How does a small binder grip a surface where acidic and basic side chains lie among greasy patches? It has to cover the hydrophobic parts without crowding them or leaving polar groups stranded. That is the problem posed by this site, formed from helices and loops on a calponin-homology (CH) domain-containing protein from Onchocercidae. The binder is a nanobody.

Target sequence: MAEITELWRECVRWMIECGILDAKHRVAEADAEIGEFATILRDGVLLCLLCNRLCENCIDIKDLQQRPQMAQFLCCKNICEFLKACKNTFEMNSEDLFDPWDLYRLDDFGKVLRTLSKLSSSPVAKLSGIRFTFQFFIRTEK

Starting nanobody: EVQLVESGGGVVQPGGSLRLSCVASRITVRGYIMAWYRQTPGNQRDWLATIVTEDKTQYADSVKGRFTVSRDNAKNTVYLQMNSLRPEDTALYYCRDNLLGYWGQGTLVTVSS

The two are predicted to dock like this:
Amino acid sequence: MAEITELWRECVRWMIECGILDAKHRVAEADAEIGEFATILRDGVLLCLLCNRLCENCIDIKDLQQRPQMAQFLCCKNICEFLKACKNTFEMNSEDLFDPWDLYRLDDFGKVLRTLSKLSSSPVAKLSGIRFTFQFFIRTEK
Amino acid sequence: EVQLVESGGGVVQPGGSLRLSCVASRITVRGYIMAWYRQTPGNQRDWLATIVTEDKTQYADSVKGRFTVSRDNAKNTVYLQMNSLRPEDTALYYCRDNLLGYWGQGTLVTVSS
């Protein structure tokens, strides 16, 4: 049985297949820590670009703060654009979405990964032609 | 199942210091995002500090400069060094794994004369 802490590497592979990450990216290396992956997602830019890869033009690039430089307001604005797309374009349930603080402050990166897992398998995302999906579950009871 | 066990709490005078420990079992703390929280009666748990990677930490404004989070991978332990303690730091302190959401049972810190 694969360790649950290795499942984030499936998410990295998925993002490589989507063309969002280079296959030689540091986070794809065997000795990378999960915190390195979490850090590259924190400004919301890659997540918004991912949405547009899965559904062309679902986020207006004019609304994307492409160089937020970790400014809280700008990063959280990008994260909110990502979450809006997940709900409205990819038709995800609110219970499958995370709060911006779960990513920006890393209060619950497991919820972030769960949202990405659900996004990868959503019907709209499957129409993109990317056939790679990954599973990540959070056990929030017991 | 993951277990997080906090220790090091106690009674200390204002201006004093304490070091809290969080020993993990069935996980390697290096592979997780570990954090410290505290709770006073009648309030929600407040975030204090997160160790994201070996070299990257984050702090709440209320404790920045006074508290330091660190880890010892050989002992599979995360620490919270608390300096310049104030009566308002009196709380139950919790370690948390911010990947899977597991909490420890907490360790009580009382700052009083």
């Amino acid at each position: 049985m694969a360790e649950i802490t290795e499942l984030w590497r499936e998410c990295v592979r998925w993002m490589i297949e989507c063309g969002i990450l280079d296959a030689k990216h540091r986070v794809a290396e065997a000795d990378a820590e999960i915190g390195e992956f979490a850090t590259i997602l924190r400004d919301g830019v890659l997540l918004c670009l991912l949405c547009n890869r899965l559904c062309e033009n679902c986020i207006d690039i004019k609304d994307l703060q492409q160089r937020p430089q970790m400014a809280q307001f700008l990063c959280c604005k990008n994260i909110c654009e990502f979450l809006k797309a997940c709900k409205n374009t990819f038709e995800m349930n609110s219970e499958d979405l995370f709060d911006p603080w779960d990513l920006y402050r890393l209060d619950d990166f497991g919820k972030v990964l769960r949202t990405l897992s659900k996004l990868s398998s959503s019907p709209v995302a499957k129409l993109s032609g990317i056939r790679f999906t990954f599973q990540f579950f959070i056990r929030t009871e017991k | 199942e993951v277990q997080l066990v906090e220790s090091g709490g106690g009674v200390v005078q204002p201006g004093g210091s304490l070091r809290l420990s969080c020993v993990a079992s069935r996980i390697t703390v290096r592979g997780y995002i570990m954090a410290w929280y505290r709770q006073t009666p009648g309030n929600q748990r407040d975030w204090l500090a997160t160790i994201v990677t070996e070299d990257k930490t984050q702090y709440a404004d209320s404790v920045k400069g006074r508290f330091t989070v660190s880890r010892d991978n050989a002992k599979n332990t995360v620490y919270l060094q608390m300096n310049s303690l104030r009566p308002e730091d009196t709380a139950l302190y919790y370690c948390r794994d911010n990947l899977l959401g597991y909490w420890g049972q907490g360790t009580l810190v009382t700052v009083s004369s």

Every structure and binding effect here is computed, not measured. Residues are numbered sequentially along each chain, without an antibody numbering scheme. Each candidate mutates the incumbent, the best nanobody so far, and is compared with it.

## Y102S in CDR3

What does Y102S do to the interaction with the target?

Prediction: Nothing notable; the interaction holds. Neither tyrosine nor serine makes a lasting contact here, which suggests the ring is dispensable. Binder R96 loses its salt bridge to target D108, and binder L99 its backbone hydrogen bond to target G110, at no evident cost. The starting design remains the incumbent.

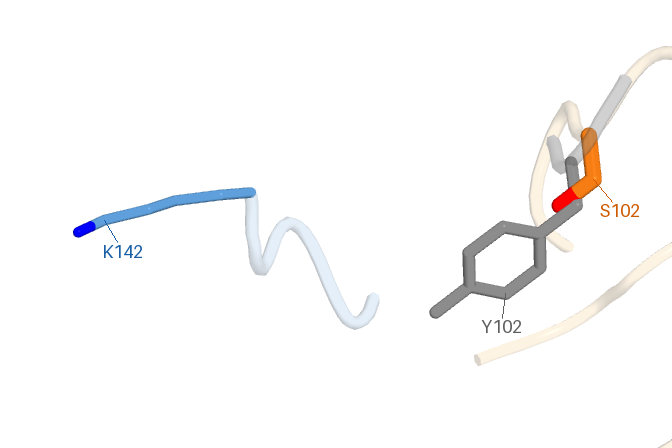
Y102S near target K142, with the old side chain gray, the new one orange and the target's residues blue. These views use one predicted model apiece and draw its polar contacts as dashes; the description keeps to bonds found in a majority of the models.

## T50H in CDR2

If you try T50H, what outcome for binding would you anticipate?

Prediction: A steep decline. Threonine only grazes target R105, whereas histidine rests against it. Binder R30 gains a salt bridge to target E33 but loses its hydrogen bond to the target's D31 backbone, and binder K56 leaves target T39. The larger ring may be disturbing the surrounding fit. The mutation is dropped.

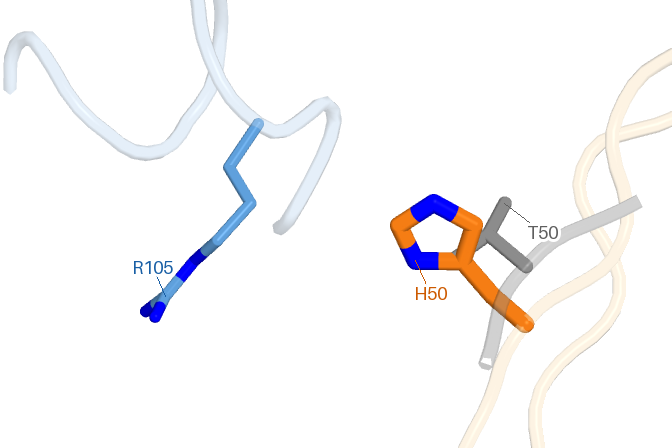
T50H beside target R105.

## I33Y in CDR1

Does the I33Y variant hold onto the target as well as before?

Prediction: No, it holds on far less well. The isoleucine lies against target F109, a natural hydrophobic pairing. With tyrosine the complex cannot be modelled reliably, so its contacts are unknown, but a long, rigid ring plausibly needs more room than this spot offers. Isoleucine stays.

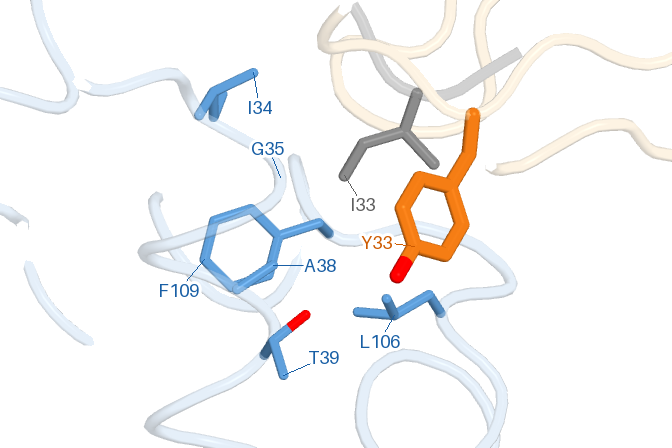
I33Y among target I34, G35, A38, T39, L106 and F109.

## L100R in CDR3

Would L100R count as an affinity-maturing change?

Prediction: No, affinity stays flat. Leucine leans on target I4, while arginine merely brushes target I4 and T5. Binder I33 picks up target I34 and G35, as binder R30 lets go of target D31 and binder K56 of target T39. These shifts may cancel, and leucine does not appear essential. The incumbent is unchanged.

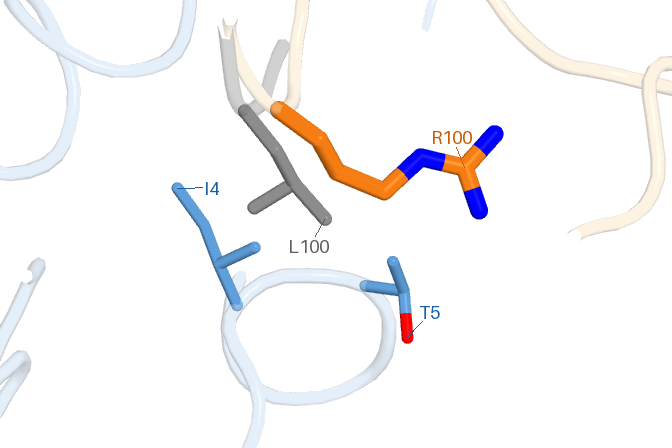
L100R beside target I4 and T5.

## T53V in CDR2

How does T53V affect the interaction?

Prediction: It loosens it greatly. Threonine sits against target E33, G35 and E36. Valine, similar in shape but lacking the hydroxyl, keeps only G35 and E36. Binder R71 also loses its salt bridge to target E33, and new CDR1 contacts, including a bridge from R30 to that glutamate, do not compensate. This acidic stretch probably prefers a polar neighbor, so threonine is kept.

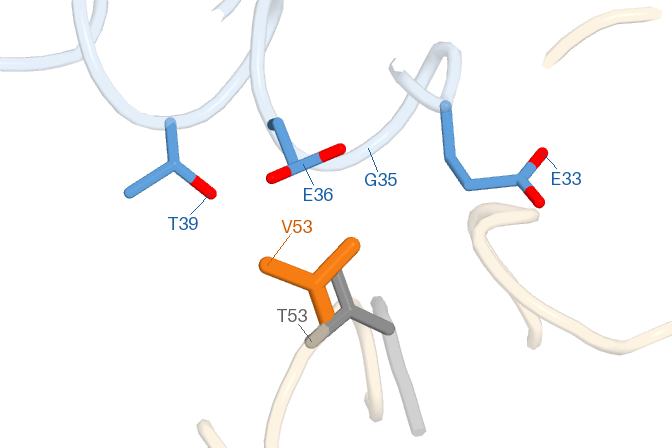
T53V with target E33, G35, E36 and T39.

## R30H in CDR1

What would you expect for binding after R30H?

Prediction: Essentially no change. Arginine hydrogen-bonds to the backbone of target D31 and lies along target E33; histidine only skims target E33 and I34. The arginine's contacts evidently add little, perhaps because water competes well for such polar groups. The incumbent stands.

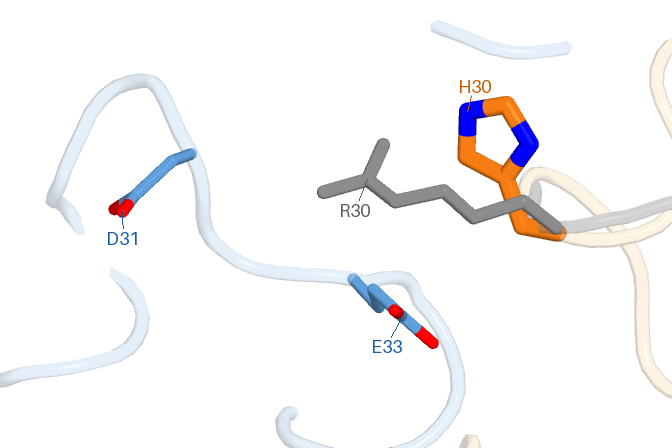
R30H near target D31 and E33.

## Y32F in CDR1

With Y32F, does the nanobody keep its hold?

Prediction: Yes, just as well. Both rings rest on target T5, and binder R30 gains a salt bridge to target E33. The tyrosine hydroxyl seems unnecessary in this design, but removing it brings no advantage, so Y32 stays.

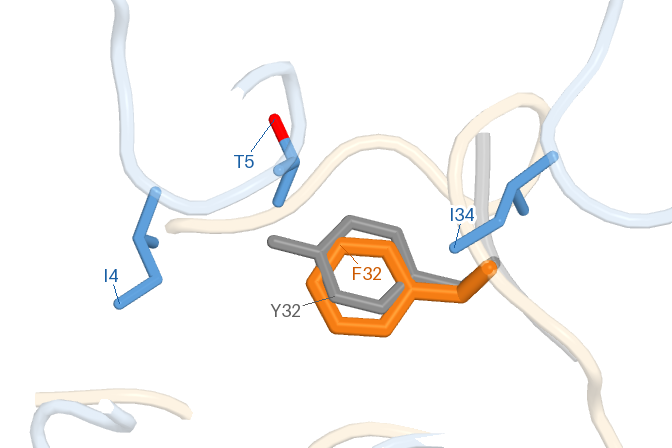
Y32F with target I4, T5 and I34.

## V52I in CDR2

Is V52I an affinity-maturing mutation?

Prediction: Yes, it matures affinity. Isoleucine meets the same target residues as valine, G35 and L106. Glycine has no side chain, and the extra carbon may fill the space beside it more snugly while preserving valine's branched shape. Binder R30 also bridges to target E33, though that bridge has already appeared in unimproved candidates. The V52I design becomes the incumbent.

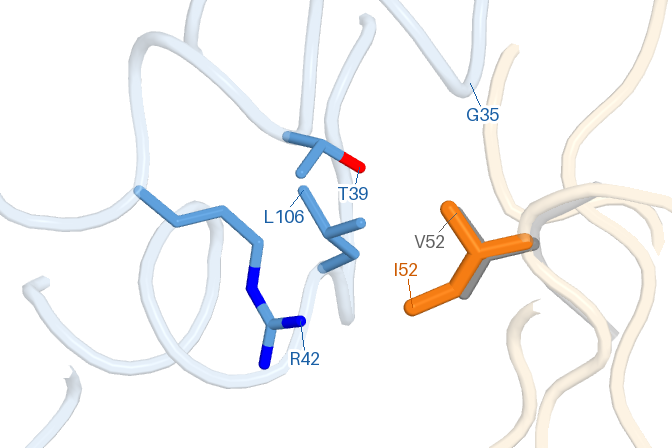
V52I with target G35, T39, R42 and L106.

## I33L in CDR1

What does I33L do to the interaction?

Prediction: Nothing of note. In the new incumbent, isoleucine touches target L106 and F109; leucine keeps F109 and trades L106 for target I34. Binder E54 gains a backbone hydrogen bond with target E33, while the binder's R30 salt bridge and K56 contact with target T39 lapse. Given the tyrosine result, this position seems to suit a medium-sized aliphatic group. I33 is retained.

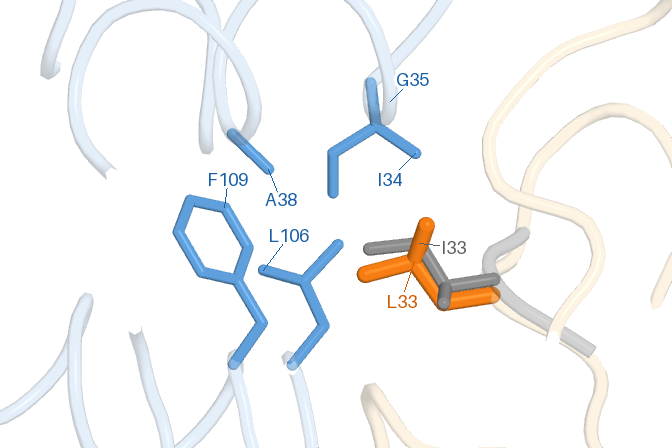
I33L among target I34, G35, A38, L106 and F109.

## I52M in CDR2

If you try I52M, how should binding respond?

Prediction: With a sharp decline. Methionine keeps target L106 but loses target G35, and the nanobody shifts position. Binder Y32, I33 and W47 part from target T5, F109 and R105, respectively, and fresh contacts around target E33 to G35 fail to make up for it. A longer, unbranched chain apparently cannot seat the loop in the same way. The mutation is discarded.

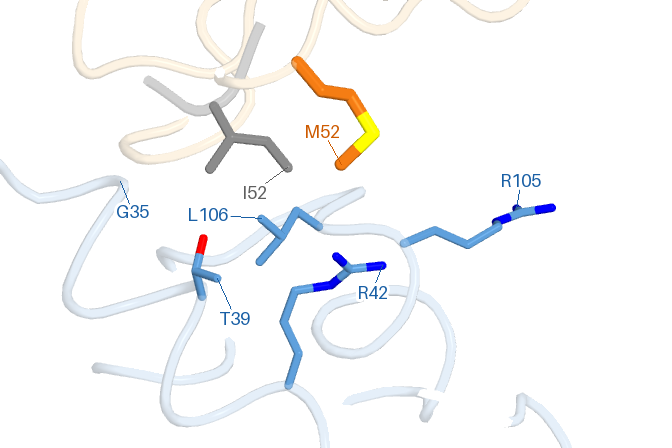
I52M with target G35, T39, R42, R105 and L106.

## Q58H in CDR2

Does the Q58H variant grip the target as well as the incumbent?

Prediction: No, much less well. Glutamine hydrogen-bonds to target R42 and to the backbone of target R105, and also nestles against R105. Histidine retains only a faint touch on R42. A flexible amide can donate and accept hydrogen bonds at once, probably in a geometry the ring cannot match. Glutamine stays.

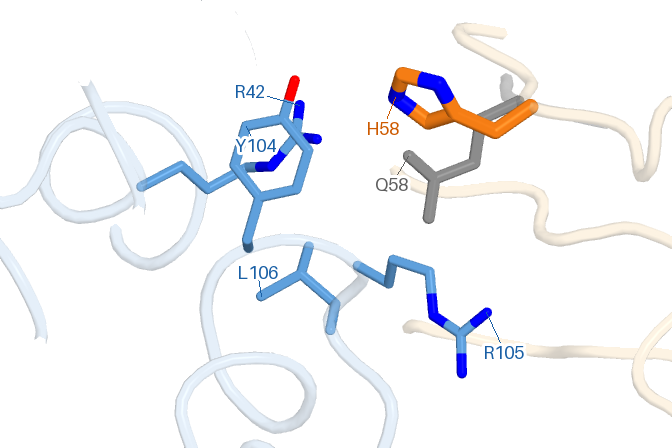
Q58H with target R42, Y104, R105 and L106.

## I52S in CDR2

Would I52S be considered affinity-maturing?

Prediction: No, it erodes affinity severely. No dependable binding arrangement emerges for this variant. Small, polar serine presumably cannot replace isoleucine's hydrophobic cover of target G35 and L106. Taken with valine and methionine, this suggests that both size and branching matter here. The incumbent keeps I52.

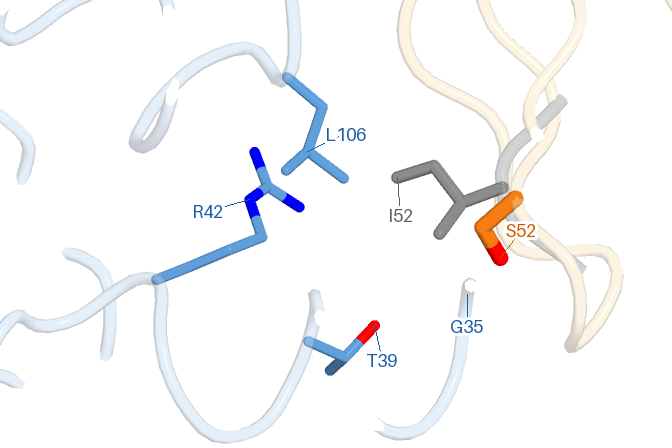
I52S, laid onto the earlier design's pose, with target G35, T39, R42 and L106.

## K56Y in CDR2

What effect does K56Y have on the interaction?

Prediction: It loosens it considerably. Lysine lies against target T39, with its positive charge close to that of target R42. Tyrosine keeps the T39 contact and replaces the like-charge pairing with a hydrogen bond to R42. That looks favorable, so the contacts do not explain the loss. Lysine is kept.

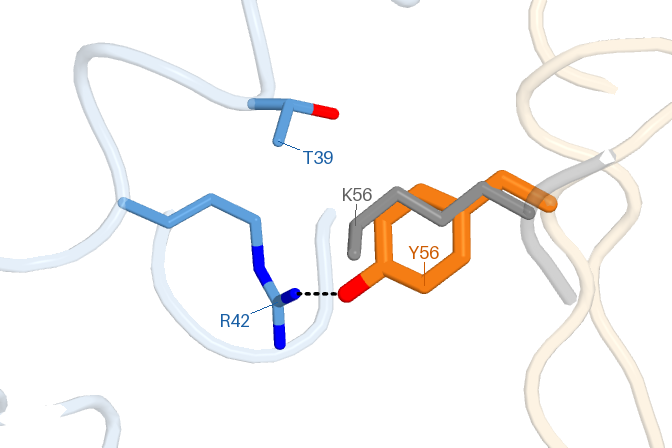
K56Y beside target T39 and R42.

## Y102K in CDR3

What would you anticipate for binding with Y102K?

Prediction: Little or no change. Tyrosine now grazes target R139, and lysine just reaches target E141, without forming a salt bridge. Binder L100 gains contact with target I138, while binder R30 loses its bridge to target E33. As with serine, the position behaves as though it is peripheral. The incumbent stays.

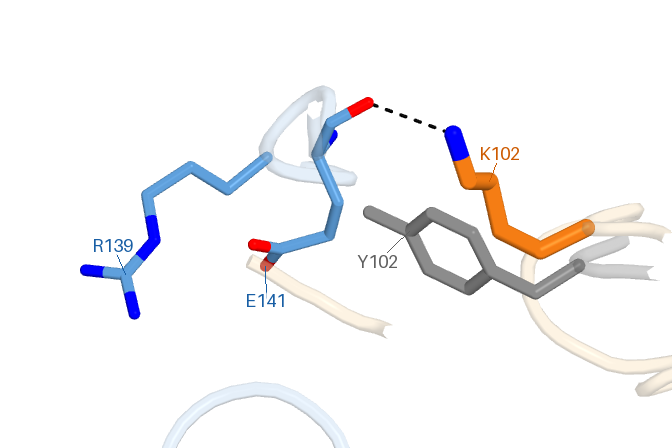
Y102K near target R139 and E141.

## L100E in CDR3

Does the L100E variant still hold on as well as before?

Prediction: Yes, and even better. Glutamate preserves leucine's contact with target I4 and adds a salt bridge to target R139, a hydrogen bond to that arginine's backbone, and a backbone hydrogen bond with target T140. Binder Y32 now hydrogen-bonds to R139 too, and binder Y102 settles against T140. The negative charge likely recruits this stretch of the target, which arginine at the same position did not do. L100E joins V52I in the incumbent.

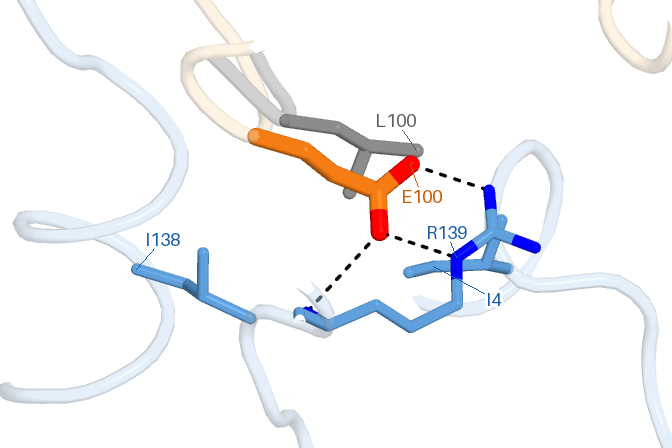
L100E with target I4, I138 and R139.

## N98Q in CDR3

Does N98Q mature affinity?

Prediction: No, affinity stays level. The longer amide moves its hydrogen bond from the backbone of target L106 to that of target D107, still resting on D107 and pairing backbones with target F109. It also takes over the backbone bond to target G110 from binder L99. Binder I33 gains target G35, but L99 loses target F109 and binder Y32 its bond to target R139. The exchange appears even, and N98 stays.

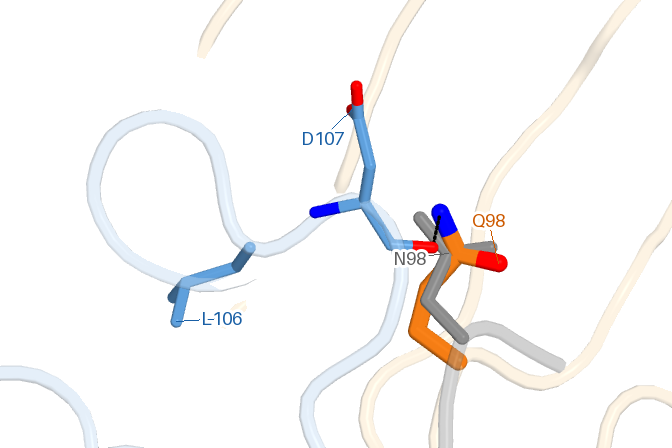
N98Q beside target L106 and D107.

## What this target wants

The best design is V52I/L100E, predicted to bind better than the starting nanobody.

Final nanobody: EVQLVESGGGVVQPGGSLRLSCVASRITVRGYIMAWYRQTPGNQRDWLATIITEDKTQYADSVKGRFTVSRDNAKNTVYLQMNSLRPEDTALYYCRDNLEGYWGQGTLVTVSS

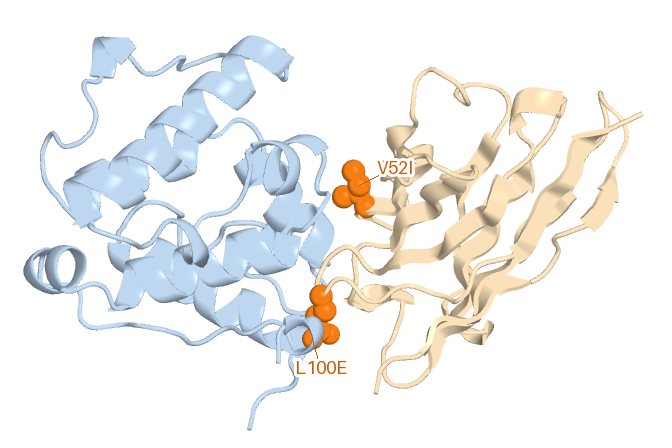
The whole final complex, with the target pale blue, the binder pale orange and the side chains that differ from the start as orange spheres.

The predictions favor a close hydrophobic fit supported by well-placed polar groups. Binder position 52 wants a branched hydrophobic side chain, best of all isoleucine among those tried, against target G35 and L106. Position 33 takes isoleucine or leucine against target F109. On the polar side, they favor binder T53 beside the target's acidic stretch, Q58 bonding to target R42 and R105, and glutamate at 100 pairing with target R139.

Either amide serves at binder position 98, alongside the target's L106 to F109 segment. Binder W47, R71, R96 and L99 also make modelled contacts but are untested. Positions 30 and 102 tolerate the replacements tried, and 32 accepts phenylalanine, although that candidate predates the tyrosine's bond to target R139.

The predictions argue against methionine or serine at binder position 52, valine at 53, and the rings tried at 33, 50, 56 and 58. An added contact, even a hydrogen bond or salt bridge, does not by itself mean stronger predicted binding.